Antibody variants against an arginine-rich site on an endonuclease domain

This site poses a mixed chemical problem. Leucine, isoleucine, methionine and tryptophan lie along a helical stretch among positively charged arginines, with more arginines in the adjoining loop. Covering nonpolar surface is generally favorable, but taking water away from a charge is costly unless a polar partner replaces it.

The target is an endonuclease domain-containing protein from Alphaproteobacteria, and the binder is an antibody Fv. All structures and outcomes here come from computation, so they are plausible predictions that no measurement has checked.

Target sequence: MRAPDFIRDRAKQLRHGMTLAERLLWIMLRRNARGMHFRRQHPVGPFILDFYCAEARLCIEIDGPVHDEADRIGRDLRRSAWLEKEGIRILRFTPAEVEFRPAYVLATITQATTGS

Starting design: VH: EVQLVQSGAEVKKPGSSVKVSCKASGGDFIFASISWVRQAPGQGLEWMGAILIVFAQINYAQKFQGRVTITADESTSTAYMELSSLRSEDTAVYYCARESDDNISLAYWGQGTLVTVSS VL: NFMLTQPHSVSESPGKTVTISCTRSSGSIRLDYVQWYQQRPGSAPTTVIYENSKRASGVPDRFSGSIDSSSNSASLTISGLKTEDEADYYCQSDDSSIDTVVFGGGTKLTVL

A model of the two together, with the target as the first chain:
Amino acid sequence: MRAPDFIRDRAKQLRHGMTLAERLLWIMLRRNARGMHFRRQHPVGPFILDFYCAEARLCIEIDGPVHDEADRIGRDLRRSAWLEKEGIRILRFTPAEVEFRPAYVLATITQATTGS
Amino acid sequence: EVQLVQSGAEVKKPGSSVKVSCKASGGDFIFASISWVRQAPGQGLEWMGAILIVFAQINYAQKFQGRVTITADESTSTAYMELSSLRSEDTAVYYCARESDDNISLAYWGQGTLVTVSS
Amino acid sequence: NFMLTQPHSVSESPGKTVTISCTRSSGSIRLDYVQWYQQRPGSAPTTVIYENSKRASGVPDRFSGSIDSSSNSASLTISGLKTEDEADYYCQSDDSSIDTVVFGGGTKLTVL
Repeated sequence: MRAPDFIRDRAKQLRHGMTLAERLLWIMLRRNARGMHFRRQHPVGPFILDFYCAEARLCIEIDGPVHDEADRIGRDLRRSAWLEKEGIRILRFTPAEVEFRPAYVLATITQATTGS
Repeated sequence: EVQLVQSGAEVKKPGSSVKVSCKASGGDFIFASISWVRQAPGQGLEWMGAILIVFAQINYAQKFQGRVTITADESTSTAYMELSSLRSEDTAVYYCARESDDNISLAYWGQGTLVTVSS
Repeated sequence: NFMLTQPHSVSESPGKTVTISCTRSSGSIRLDYVQWYQQRPGSAPTTVIYENSKRASGVPDRFSGSIDSSSNSASLTISGLKTEDEADYYCQSDDSSIDTVVFGGGTKLTVL
């Protein structure tokens, strides 16, 4: 699942502009490896995933504010279809869940990585 | 660019305490993980503990549990390590180190603080 | 709770290749990324390798890292040895099960 060079360059740029919720989630994920290694702003095919664990084939995404619901719904469907074809699961959290319920977020991710 | 500047060398008597400071500049201190690592003369690196500042989460090496206290002051961007009940074998250089923002390596190190414990 | 075991010292001639081992006592070496640090006398450590095999910025490509599941170990390999490579080298992993950090005992590299 190797991304083109221009997508990899864009992913590096996005890692510099992380939101508060993204920073908090990253801190939680990097400390709870146990063989499950997440990467930030990971390029996969035509997409850049917020957080990706290849060992579990699991993507974690943080929902942002919505401006164009119709366009967003269409793009989300194409993204989800592509990721499902590649065997990649998606977990989504709101910024509030990450900021105010970090134990719940971590437990949910841990359960997903261990298959329980 | 992240830089860590530690307090100066100290000479202490057995049974006393020492508190070493580590002032950070650059980067975003609230998201930092600051480790404390010591090195006795001629010996290897020994991790003592760390603080993850945003969550106020502190973990200590079992060997130092009960003798070491790690704190941080967000307003001054300074981390502290206090070691109590000092013995001669606590003579060492004490380092603070910050994790990289991008990976788990200890990417930034202070200059070290020599603490000498002698009668 | 695991230990990382390194040889106490290694030596080799300039221009040659040296490998420093780091053996994990329990649990798979694959569970937690291995870092390598270089420390010259009187100085703080600096990162050489992170995440098993990635070179830190400014580190020459003659430094490389790897892991081997069959021996449950990590290795730091330095080719084309130079006298300035003479230093102490430490491997390190997090013990993610208890949120602690483990250093190897360190290896003094002498370039003869």

Binder residues are marked HC for heavy chain or LC for light chain, and are numbered sequentially along each chain, without an antibody numbering scheme. At the start, the heavy chain covers the target's helical stretch, while the light chain meets the loop around target Gly35. Each round edits the running best, and its edits are kept only if the variant ranks better.

Round 1, HC S33A + HC I104T + LC D99H, ranks better than the start. HC Ala33 gives up serine's hydrogen bond to target Arg31, and HC Thr104 rests against target Arg30 as isoleucine did. LC His99 hydrogen-bonds to target Asn32, whereas aspartate only grazed Arg31. HC Asn103 also loses a backbone hydrogen bond to target Arg30. The histidine's bond may outweigh these losses, but the edits cannot be judged separately. All three carry forward.

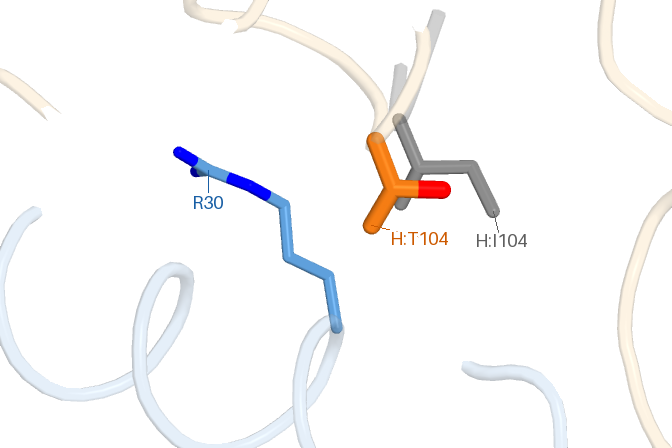
HC I104T beside target Arg30, with the old side chain gray, the new one orange and the target blue. Throughout, dashed lines are the polar contacts of just the one model drawn; the description keeps to bonds found in a majority of the models.

Round 2, LC L31Q + LC D32I, ranks worse than the running best. LC Gln31 lies against target Arg34 and Gly35 but lacks leucine's backbone-to-backbone hydrogen bond with Gly35. LC position 32 trades a faint contact with target His37 for one with Asn32. LC Ser96 and LC His99 lose their hydrogen bonds too, suggesting a shifted fit that new contacts, including a salt bridge from LC Asp94 to target Arg31, do not repay.

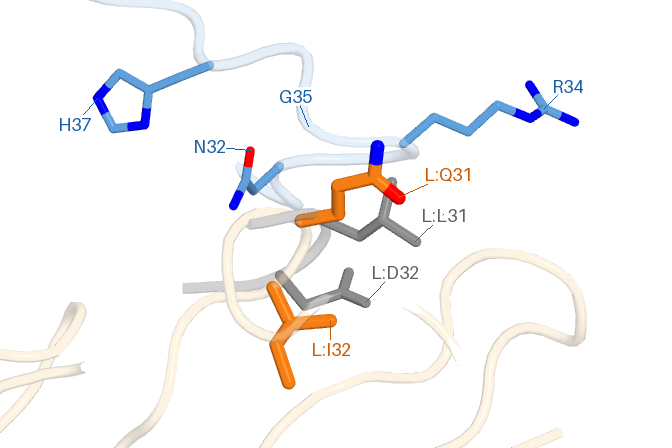
LC L31Q + LC D32I with target Asn32, Arg34, Gly35 and His37.

In round 3, HC F31L + LC L31D ranks far worse. HC Phe31, in the first heavy-chain loop, sits against target Leu20, Arg23 and Ile27; leucine reaches Leu24 in place of Ile27. LC Asp31 keeps the backbone bond to target Gly35. A broad aromatic ring may cover this helical patch better than a branched chain, although the new light-chain charge could also contribute.

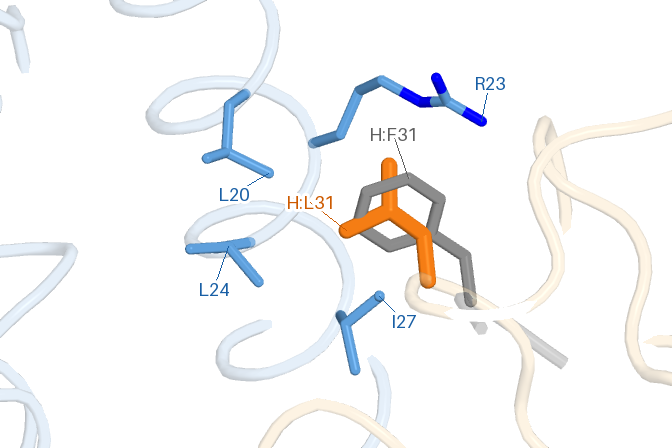
HC F31L with target Leu20, Arg23, Leu24 and Ile27.

Round 4 brings HC F31T + LC L31Y and also ranks far worse. The variant cannot be placed reliably on the target, so its contacts are unknown. Threonine offers much less nonpolar surface than the phenylalanine it replaces, and tyrosine adds bulk near target Gly35. Either could unsettle the complex.

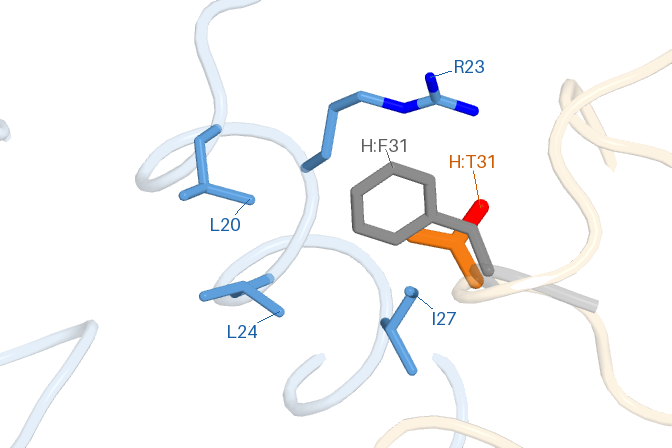
HC F31T, laid onto the earlier design's pose, with target Leu20, Arg23, Leu24 and Ile27.

With HC D28W + HC V54L + HC N103E, round 5 ranks far worse, again without a dependable bound arrangement. Tryptophan cannot reproduce the salt bridge from HC Asp28 to target Arg23, and leucine may crowd the spot where HC Val54 meets target Leu24. HC Asn103 had only skimmed target Arg30. Removing the charge pair is a plausible cause, though not an isolated one.

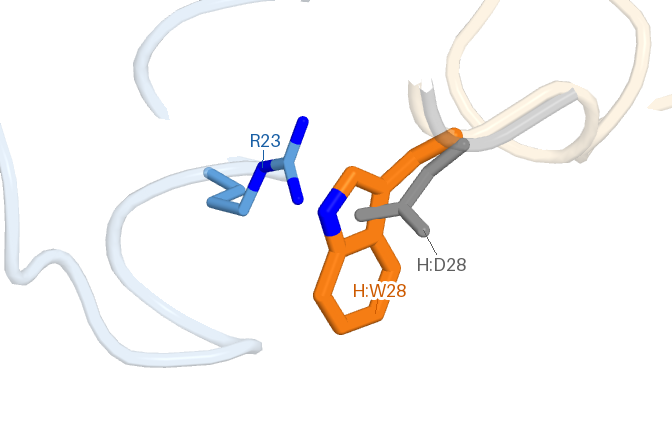
HC D28W, superimposed on the earlier design's pose, with target Arg23.

Round 6, HC S105A + LC L31G + LC H99G, ranks far worse, and its placement is uncertain. HC Ser105 had no lasting contact, but LC Leu31 and LC His99 bonded to target Gly35 and Asn32, respectively. Glycine removes their side chains and frees the backbone, which may loosen two contacting loops at once.

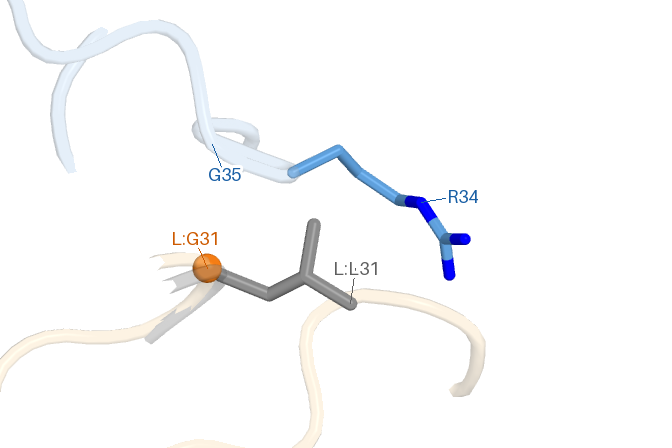
LC L31G, laid onto the earlier design's pose, with target Arg34 and Gly35.

Round 7 combines HC L52Q + LC R30N + LC L31N and ranks worse. HC Gln52 still lies against target Ile27 and Arg31, but brings a polar amide to that surface. LC Asn30 loses arginine's backbone hydrogen bond to target His37, while LC Asn31 keeps the bond to Gly35. Target Arg31 gains a hydrogen bond from HC Asn59 but loses its salt bridge with HC Glu99, and LC His99 releases target Asn32. These scattered losses probably add up.

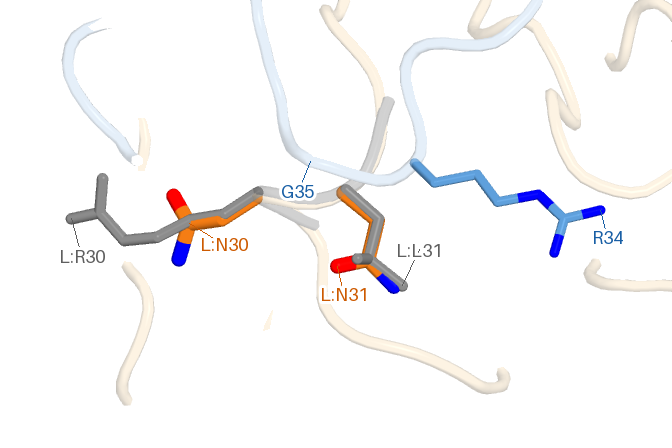
LC R30N + LC L31N with target Arg34 and Gly35.

In round 8, HC Q57E + HC T104L ranks better and becomes the running best. HC Leu104, in the third heavy-chain loop, rests on target Arg30 as threonine did, and may cover the arginine's hydrocarbon stem more fully. HC position 57 has no persistent contact before or after, though a negative charge could suit this positive site from a distance. The contacts do not separate these explanations.

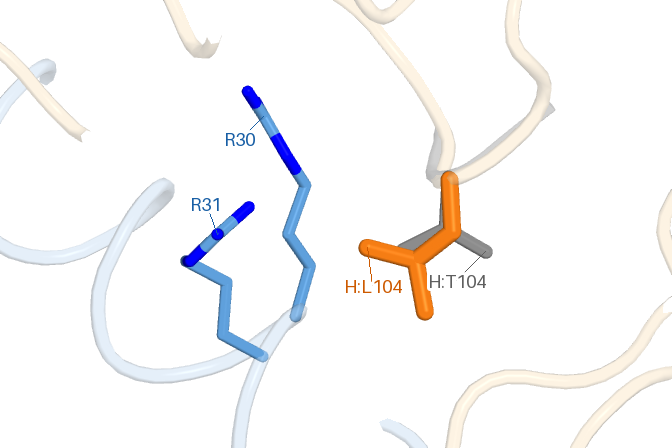
HC T104L with target Arg30 and Arg31.

Round 9, HC F31E + HC D101S, ranks far worse. HC Glu31 forms a salt bridge with target Arg23 but abandons Leu20 and Ile27. HC Ser101 retains a backbone hydrogen bond to target Trp26 and loses the one to Arg30. The new charge pair apparently cannot make up for the lost nonpolar cover and hydrogen bond.

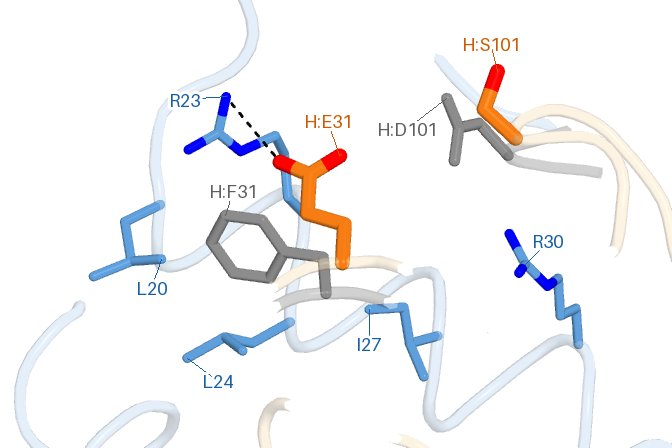
HC F31E + HC D101S with target Leu20, Arg23, Leu24, Ile27 and Arg30.

With HC S100D + LC D94N, round 10 ranks better, and both edits are kept. HC position 100 only brushes target Arg30 in either form, and LC position 94 makes no stable contact. The backbone hydrogen bond to target Trp26 passes from HC Asp101 to HC Asp102. These contacts do not explain the gain, although negative charge near target Arg30 might help.

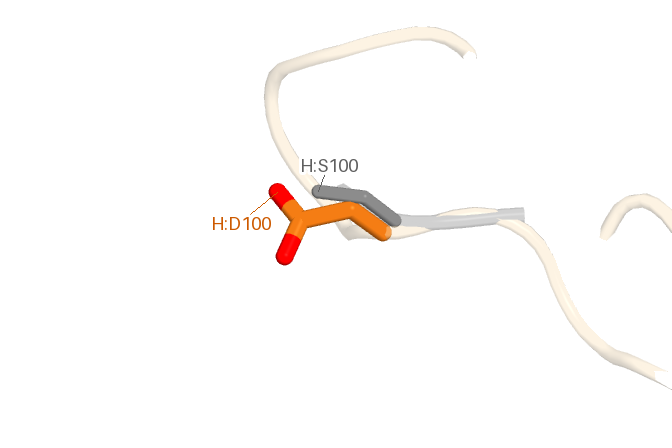
HC S100D, with no target residue close enough to be drawn.

Round 11 introduces HC F31Q + LC H99Y, which ranks far worse. HC Gln31 touches target Arg23 but neither Leu20 nor Ile27, and HC Phe55 moves from target Pro102 to Ile27. LC Tyr99 preserves the hydrogen bond to target Asn32 and also leans against it. The missing phenylalanine therefore seems the likelier cause.

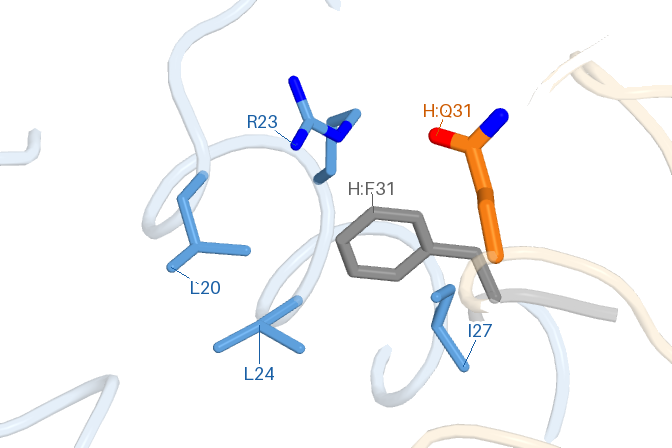
HC F31Q with target Leu20, Arg23, Leu24 and Ile27.

Round 12, HC E99T + LC L31G, ranks far worse and yields no trustworthy complex. Neutral threonine cannot supply the salt bridge from HC Glu99 to target Arg31, and glycine may again slacken the loop facing target Gly35. Each edit's share is unknown.

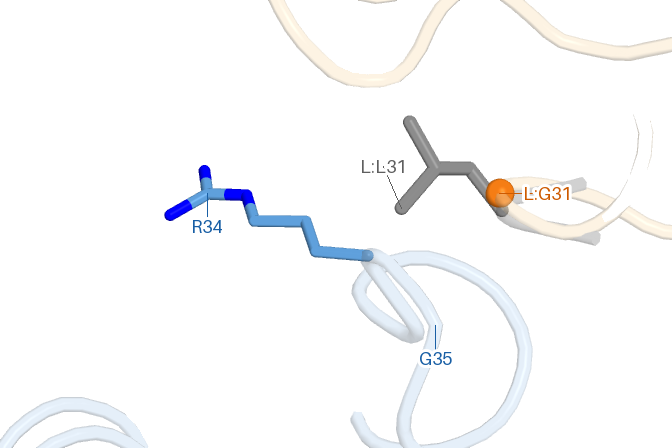
LC L31G, superimposed on the earlier design's pose, with target Arg34 and Gly35.

In round 13, HC A56G + LC L31N ranks about the same, so the running best stands. HC position 56 has no sustained contact either way. LC Asn31 maintains the backbone bond with target Gly35, and LC Ser96 gains contact with target Arg34. A bond between backbones needs no particular side chain, which may explain the tolerance. It also hints that round 7 suffered from its other edits.

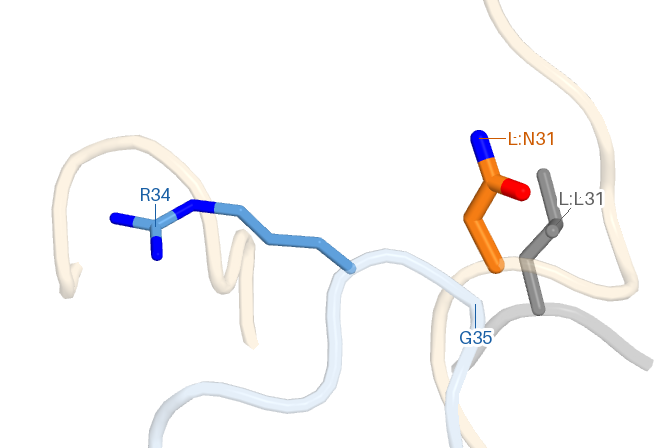
LC L31N with target Arg34 and Gly35.

Round 14 pairs HC L104G + LC S96D and ranks worse. Without a side chain, HC Gly104 scarcely reaches target Arg30. LC Asp96 hydrogen-bonds to the backbone of target Ala33, where serine bonded to that of Arg34, and LC Arg30 loses its bond to target His37. Both the uncovered arginine and the altered loop contacts could matter.

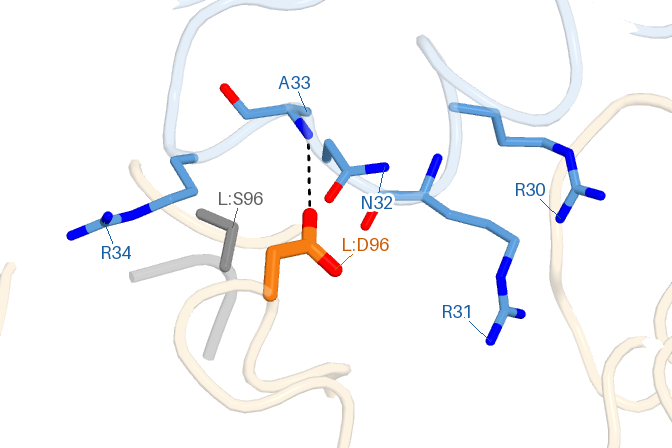
LC S96D with target Arg30, Arg31, Asn32, Ala33 and Arg34.

Round 15, HC N103Q + LC Y33L + LC S96D, likewise ranks worse. HC Gln103 stays at the fringe of target Arg30, and LC Leu33 meets target His37 as tyrosine did. LC Asp96 again switches to target Ala33. Despite new backbone bonds elsewhere, HC Leu104 comes away from target Arg30, and LC Arg30 loses its bond to target His37. The resemblance to round 14 casts suspicion on LC S96D without isolating it.

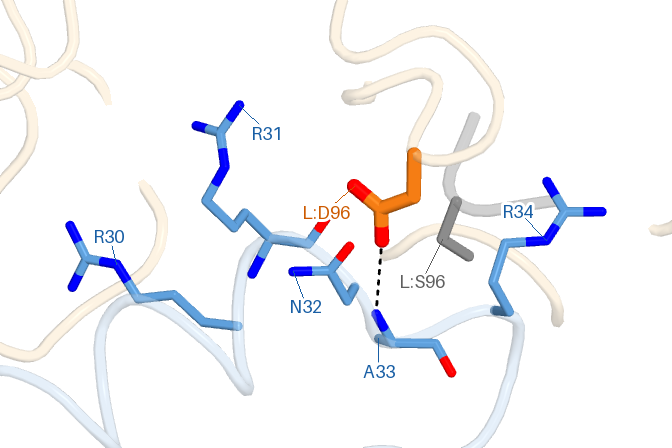
LC S96D beside the target stretch from Arg30 to Arg34.

With HC F31D + HC N103Q, round 16 ranks far worse. HC Asp31 forms a salt bridge with target Arg23 but leaves Leu20 and Ile27, while HC Gln103 makes no consistent contact. Several backbone bonds rearrange, and HC Phe55 loses target Pro102. As with glutamate, pairing the charge seems a poor substitute for covering the nonpolar patch.

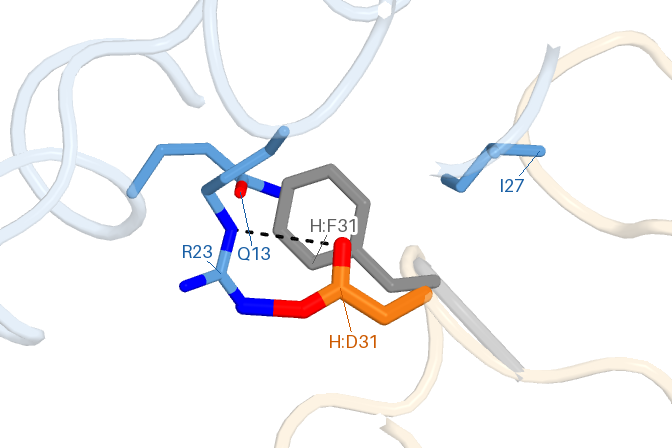
HC F31D, with the old binder laid onto the new pose, beside target Gln13, Arg23 and Ile27.

The best design overall is that of round 10, which ranks far better than the start and has a confidently predicted interface. It carries HC S33A + HC Q57E + HC S100D + HC I104L + LC D94N + LC D99H.

Final design: VH: EVQLVQSGAEVKKPGSSVKVSCKASGGDFIFAAISWVRQAPGQGLEWMGAILIVFAEINYAQKFQGRVTITADESTSTAYMELSSLRSEDTAVYYCAREDDDNLSLAYWGQGTLVTVSS VL: NFMLTQPHSVSESPGKTVTISCTRSSGSIRLDYVQWYQQRPGSAPTTVIYENSKRASGVPDRFSGSIDSSSNSASLTISGLKTEDEADYYCQSNDSSIHTVVFGGGTKLTVL

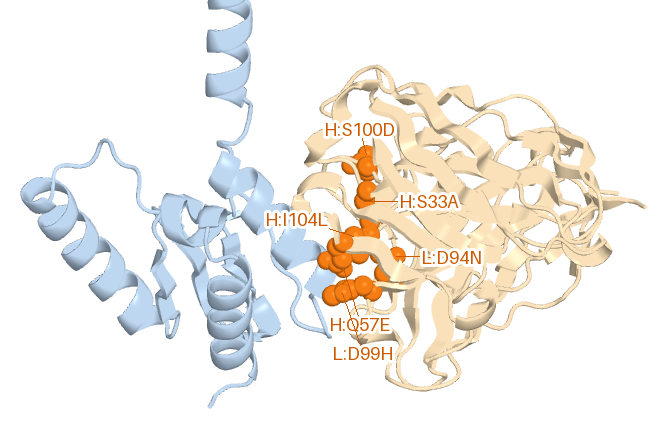
The final complex, with the target pale blue, the binder pale orange and the side chains that differ from the start as orange spheres.

The predictions favor a binder that covers the helix with nonpolar side chains and meets its arginines with acids. The clearest preference is for HC Phe31: every variant replacing it ranks far worse, though each carries another edit. HC Leu52, Val54 and Phe55 extend the cover over target Leu24, Ile27 and Met28, and HC Leu104 lies against target Arg30. HC Asp28, Glu99 and Asp102 pair with target Arg23, Arg31 and Arg40, respectively. Further acids at the rim, at HC positions 57 and 100, accompany better rankings.

Along the target loop, the predictions favor preserving the hydrogen bonds of LC Arg30, Ser96 and His99, and the backbone bond at LC position 31, where leucine or asparagine appears acceptable. They argue against glycine at contacting positions, aspartate at LC position 96, removing established salt bridges, and trading the ring of HC Phe31 for a smaller or polar side chain, even one that gains a charge pair.